Designing a minibinder against the molybdopterin synthase sulfur carrier subunit

This site on the molybdopterin synthase sulfur carrier subunit posed a mixed chemical problem. Its strands carried hydrophobic side chains, while its loops presented proline, glycine, exposed backbone and some positive charge. A binder had to cover the greasy surface without leaving buried polar groups short of partners.

Target sequence: MKIEVALYATLSQYLPKGSQSHKATMECADGVTVGQVIDQLGIPKPQPTMVLINGLHAGEDTPLKEGDLLALFPPLAGGLPIVLPRRLNSL

Starting 87-residue binder: DNEYEHGAEALEAIYLSIQEMKKEVKESPEPENVEVERTLRFFKEDYDIIKEFSDYMIEQNKDEFDVSIKRRVEGDILYLNITVRLR

The two are predicted to dock like this:
Amino acid sequence: MKIEVALYATLSQYLPKGSQSHKATMECADGVTVGQVIDQLGIPKPQPTMVLINGLHAGEDTPLKEGDLLALFPPLAGGLPIVLPRRLNSL
Amino acid sequence: DNEYEHGAEALEAIYLSIQEMKKEVKESPEPENVEVERTLRFFKEDYDIIKEFSDYMIEQNKDEFDVSIKRRVEGDILYLNITVRLR
């Protein structure tokens, strides 16, 4: 089964050689999970990672399908809490 | 650790904000005439990863939504202004 993997920021160092930009095609066993792909790429655990499959937030236990795009982002350095929209009370 | 959780929550904040804004547009009485706007704040040190994530989110939503994201740094704060409307 083949998937595309996109690794952003500091995670791009774990792409296979010959990759174009930040993406690579990867052959995986059928029913492979996100967490298993992260292991195959050599990305250290337990580093927290923002995981998206085809643009949707997903967990590490999520199984992948043929042709999926798996995008991984590292955590932010700053760690600021969520700011309320418009920064104002409702009135 | 707490620092890691805050970092993950910050990227999640961008993701969830965009998902909520898309819903707000579609649930409006006149969705084709609505633009939703929000501003989020981050540390300036996260500029590069926020830019990369922003570009990714714009691309992933382009089939249905026009997502515009502007970044402005003032002092130590990165301001992220997000607008969403139907394409």

All structures, gains, losses and neutral effects described here were computed rather than measured. Each variant was made from the current lead, initially the starting design, and every mutation was in the binder.

1. For I50V, in helix 2, computed binding was essentially unaltered. Isoleucine had rested against target L76, which the shorter valine only grazed. The missing methyl group apparently mattered little, and I50 stayed.

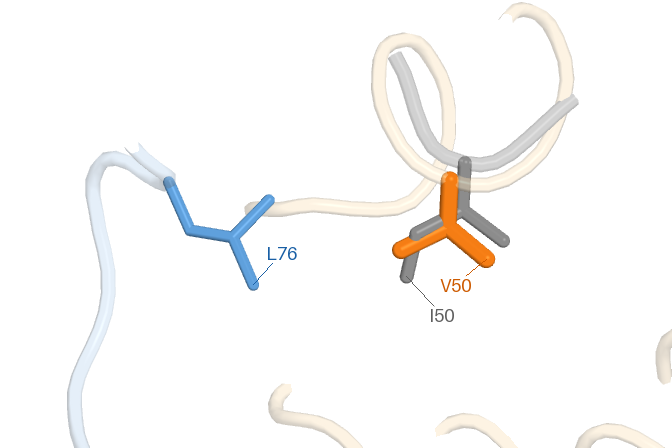
I50V beside target L76, with the old side chain gray, the new one orange and target residues blue. These views use one predicted model apiece and draw its polar contacts as dashes; the text follows the consensus of the predictions, so the two can differ.

2. Judged against the current lead, E52W greatly diminished predicted binding. The glutamate, in helix 2, had hydrogen-bonded to the backbone of target A9. The variant could not be placed reliably, so losing that bond to a bulky ring was only a possible explanation.

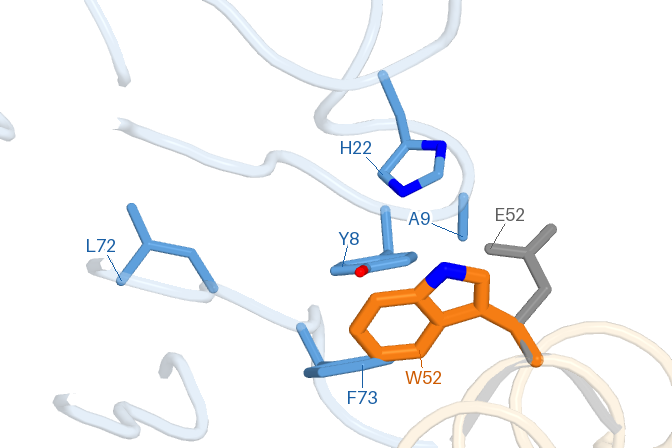
E52W overlaid on the earlier pose, with target Y8, A9, H22, L72 and F73.

3. E52I was predicted to make a far worse binder. No dependable pose emerged, but isoleucine's side chain could not have supplied the hydrogen bond to target A9, suggesting that bulk was not the only difficulty here.

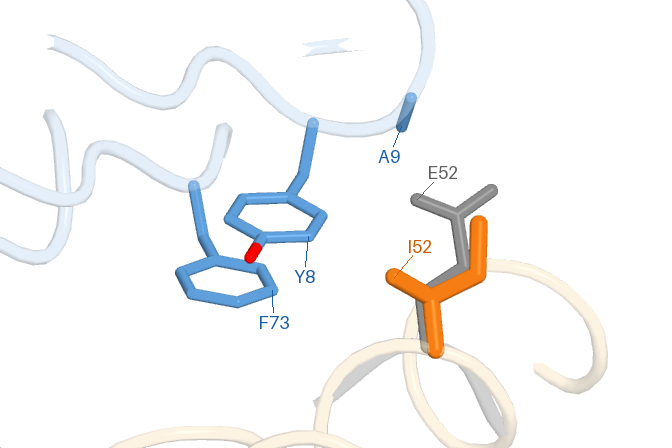
E52I overlaid on the earlier pose, with target Y8, A9 and F73.

4. Owing to E12K, in helix 1, the modelled complex strengthened. Lysine kept glutamate's contact with target H57 and also reached target M50, while binder V34 gained contact with target L88. Its longer hydrocarbon stem may have suited the methionine, although the charge reversal could also have contributed. This variant became the current lead.

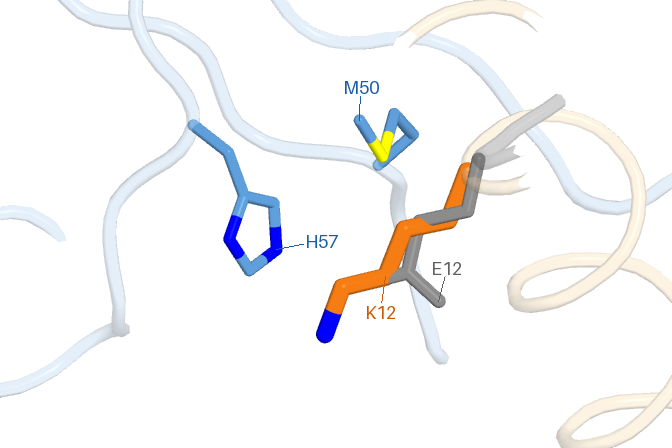
E12K with target M50 and H57.

5. The computation for E52L gave much weaker binding. As with tryptophan and isoleucine, the binder's placement was uncertain. A differently branched hydrocarbon was no remedy, again pointing to the polar contact with target A9.

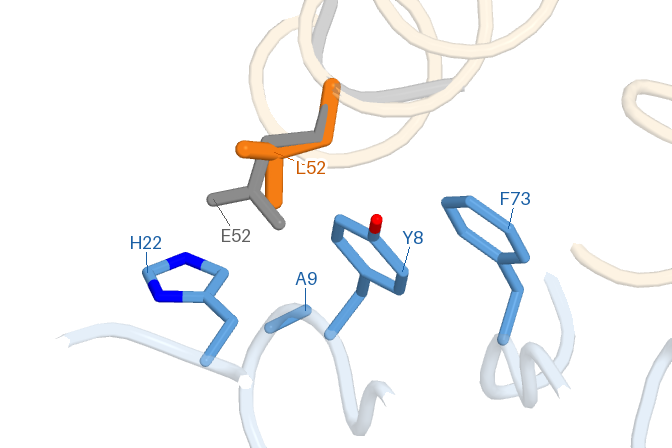
E52L overlaid on the earlier pose, with target Y8, A9, H22 and F73.

6. Relative to the current lead, L11Y reduced predicted binding. Leucine in helix 1 had nestled among target M50, F73 and L76. Tyrosine kept those partners and added packing and a hydrogen bond to the backbone at target P74, but binder V34, F42 and D46 lost their packing against target L88, L76 and A77, respectively. Accommodating the ring seemed to cost more than the new bond repaid.

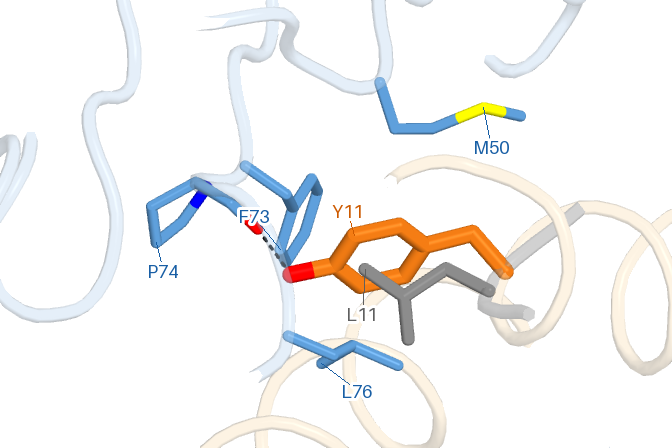
L11Y with target M50, F73, P74 and L76.

7. F53W came out of the prediction as a far poorer binder. Phenylalanine in helix 2 had covered target M50, L52 and F73, a hydrophobic patch on the strands. The larger indole may not have fitted, though there was no trustworthy pose to confirm this.

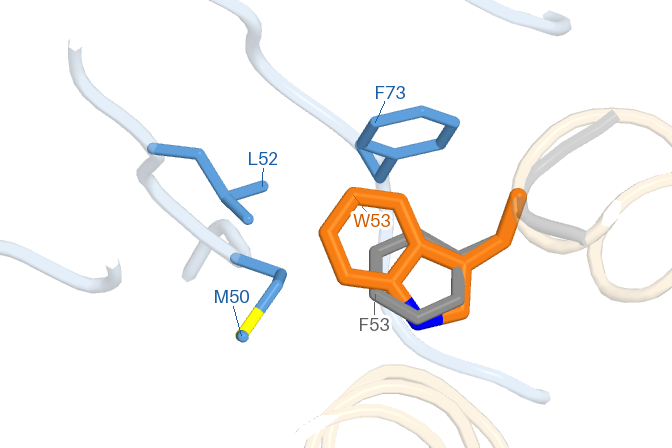
F53W overlaid on the earlier pose, with target M50, L52 and F73.

8. With E37W, in strand 1, the modelled complex weakened. Glutamate had held target R87 through both backbone pairing and a salt bridge, whereas tryptophan merely brushed target L88 and N89. Binder V34, R38 and R85 also lost contact with target L88, V83 and L91, respectively. Removing the charge pair plausibly loosened the hold along the target's C-terminal stretch.

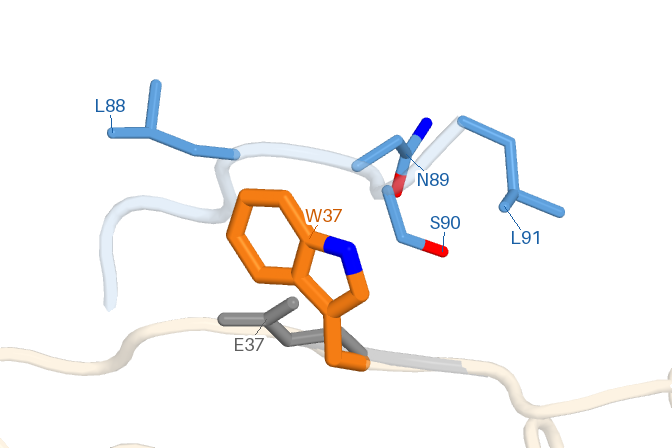
E37W with target L88, N89, S90 and L91, the old binder overlaid on the new pose.

9. For G7I, in helix 1, computed binding was much weaker. Glycine had lightly touched target L76 and G78, while isoleucine pressed against target P75. Glycine's value probably lay in having no side chain, which let the helix approach this loop closely.

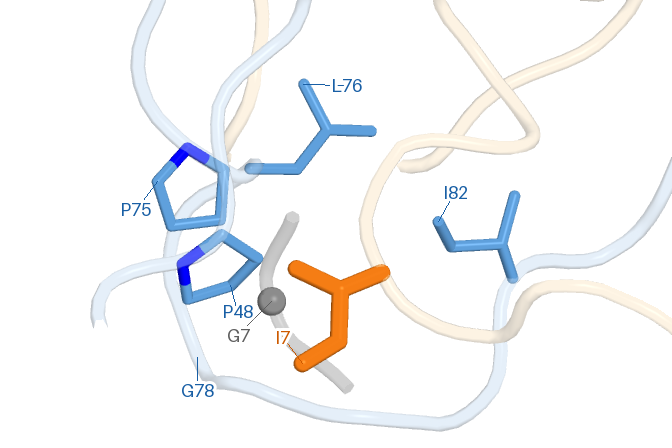
G7I with target P48, P75, L76, G78 and I82.

10. Compared with the current lead, E52Q improved predicted binding. Glutamine preserved the hydrogen bond to the backbone of target A9 and added packing against target Y8. Unlike tryptophan, isoleucine or leucine, it retained glutamate's shape and polar tip, and its neutral amide was presumably easier to bury than a charge. The current lead now carried E12K and E52Q.

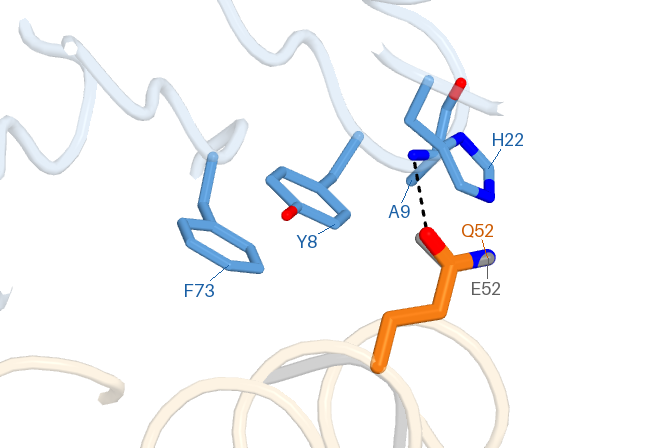
E52Q with target Y8, A9, H22 and F73.

11. E9D, in helix 1, was predicted to make a worse binder. A glancing contact with target L80 gave way to an equally faint one with target M50. Elsewhere, binder H6 and I49 lost packing against target L80 and P74, respectively, and binder E37 lost a hydrogen bond to target N89. The local contacts did not explain why a shorter acid had these wider effects.

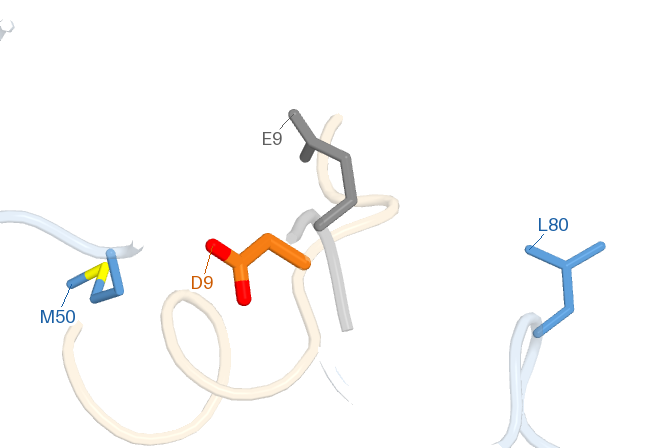
E9D with target M50 and L80.

12. Owing to H6M, also in helix 1, the predicted complex weakened. Both histidine and methionine lay against target L80, and binder I49 even gained contact with target A9. The contacts left this result unexplained.

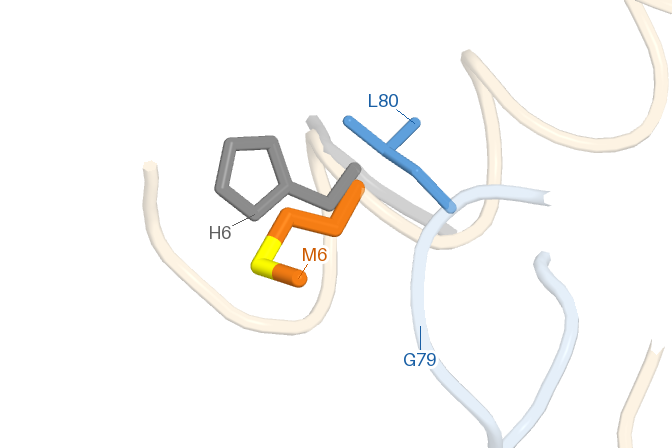
H6M with target G79 and L80.

13. Computed binding for L11R was far weaker. Arginine hydrogen-bonded to the backbone of target P48 and T49 and lay along target T49, M50, P75 and L76, but gave up target F73. Target L76 also lost its backbone bond with binder G7 and its packing with binder A10 and I50. As with tyrosine, new polar contacts seemed a poor trade for leucine's compact hydrophobic fit.

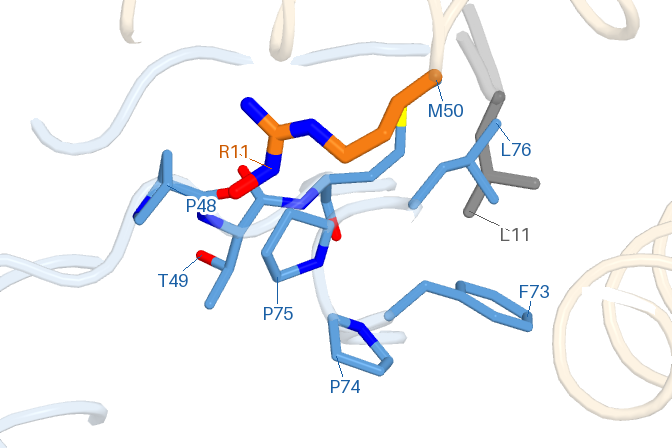
L11R with target P48, T49, M50, F73, P74, P75 and L76.

14. Judged against the current lead, E45P diminished predicted binding. This loop glutamate had leaned on target A77, while proline only skimmed target A77 and G78. Binder F43 exchanged packing against target G78 for a backbone bond with target G79, and binder D46 lost both its packing and its hydrogen bond at target A77. Proline's constrained backbone probably reshaped the binder loop.

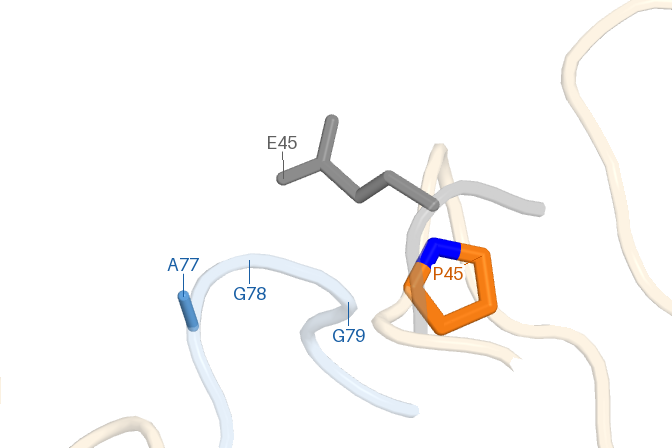
E45P with target A77, G78 and G79, the old binder overlaid on the new pose.

15. F42L, in strand 1, was predicted to be a roughly neutral change. Phenylalanine had spanned target L76 and P81, and leucine retained only the latter. Other binder residues may have covered target L76 sufficiently. The current lead kept F42.

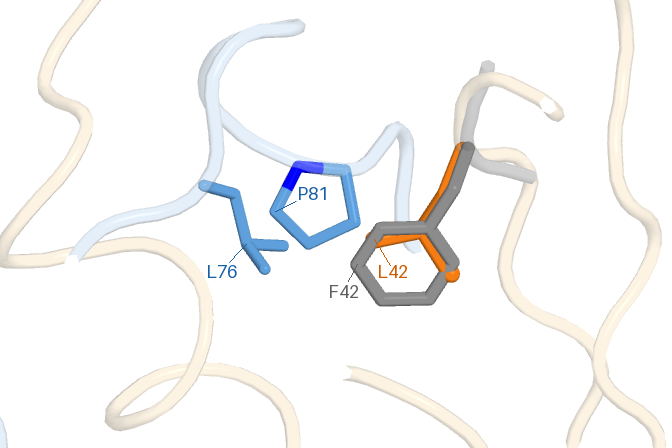
F42L with target L76 and P81.

16. With T39D, in strand 1, the modelled complex grew stronger. Aspartate kept threonine's backbone pairing and packing with target L84 and added a salt bridge to target R87. Binder E37 gained packing against that arginine, as did binder Q52 against target A9. An added charge pair on an undisturbed strand was the likely benefit, and T39D joined the current lead.

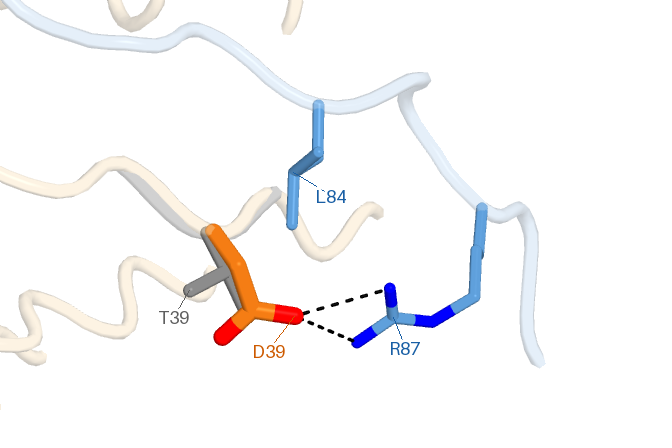
T39D with target L84 and R87.

17. The computation for Y15V, in helix 1, gave weaker binding. Tyrosine had stretched across target M50, L52, L56 and H57 and hydrogen-bonded to that histidine's backbone. Valine reached only target M50, while binder K12 and Q52 lost packing against target M50 and A9, respectively. The position appeared to need tyrosine's reach, and perhaps its hydroxyl.

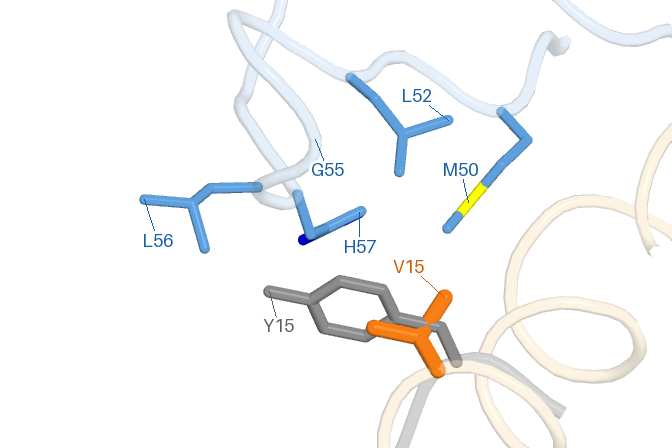
Y15V with target M50, L52, G55, L56 and H57.

18. Set against the current lead, Q60M left predicted binding about the same. Glutamine in helix 2 had touched target G55, and methionine extended this to target N54 and L69. The additional contact brought no evident advantage, so Q60 stayed.

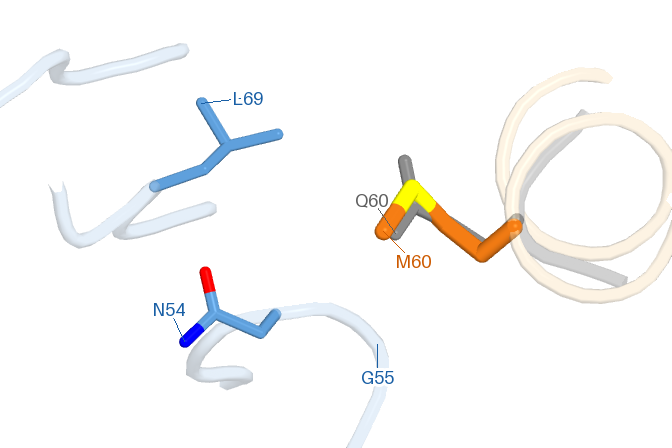
Q60M with target N54, G55 and L69.

The best design overall was variant 16, which combined E12K, T39D and E52Q. It was predicted to bind far better than the starting design, and its interface was modelled with confidence.

Final sequence: DNEYEHGAEALKAIYLSIQEMKKEVKESPEPENVEVERDLRFFKEDYDIIKQFSDYMIEQNKDEFDVSIKRRVEGDILYLNITVRLR

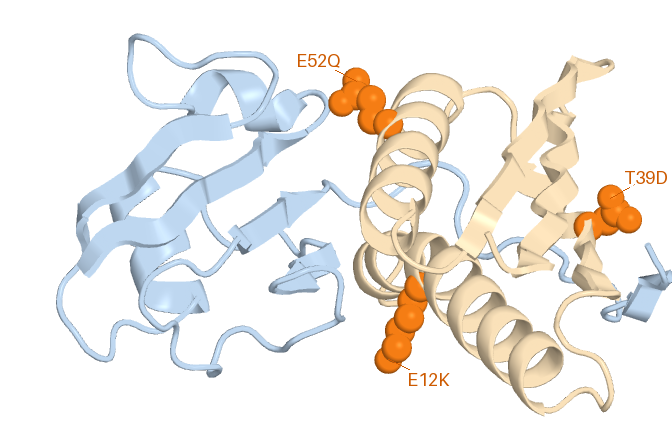
The final complex, with the target pale blue, the binder pale orange and the side chains introduced by E12K, T39D and E52Q as orange spheres.

The predictions favored a closely fitted hydrophobic center, with binder L11 and F53 over target M50 and F73, and the long aromatic side chain of binder Y15 reaching target H57. Binder Y56 covered neighboring surface but was never varied. Beside the loop containing target L76, they favored glycine at binder position 7 and a binder loop that let D46 bond to the target backbone.

Around that center, the preferred binder residues were lysine at 12, a neutral hydrogen-bonding glutamine at 52, and acids at 37 and 39 facing target R87 from a backbone-paired strand. H6 and E9 were better retained, for unclear reasons, while binder positions 42, 50 and 60 tolerated the replacements tried. The predictions argued against larger side chains at binder positions 7, 11 and 53, a small one at 15, proline at 45, and hydrophobic replacements for the polar contacts at 37 and 52.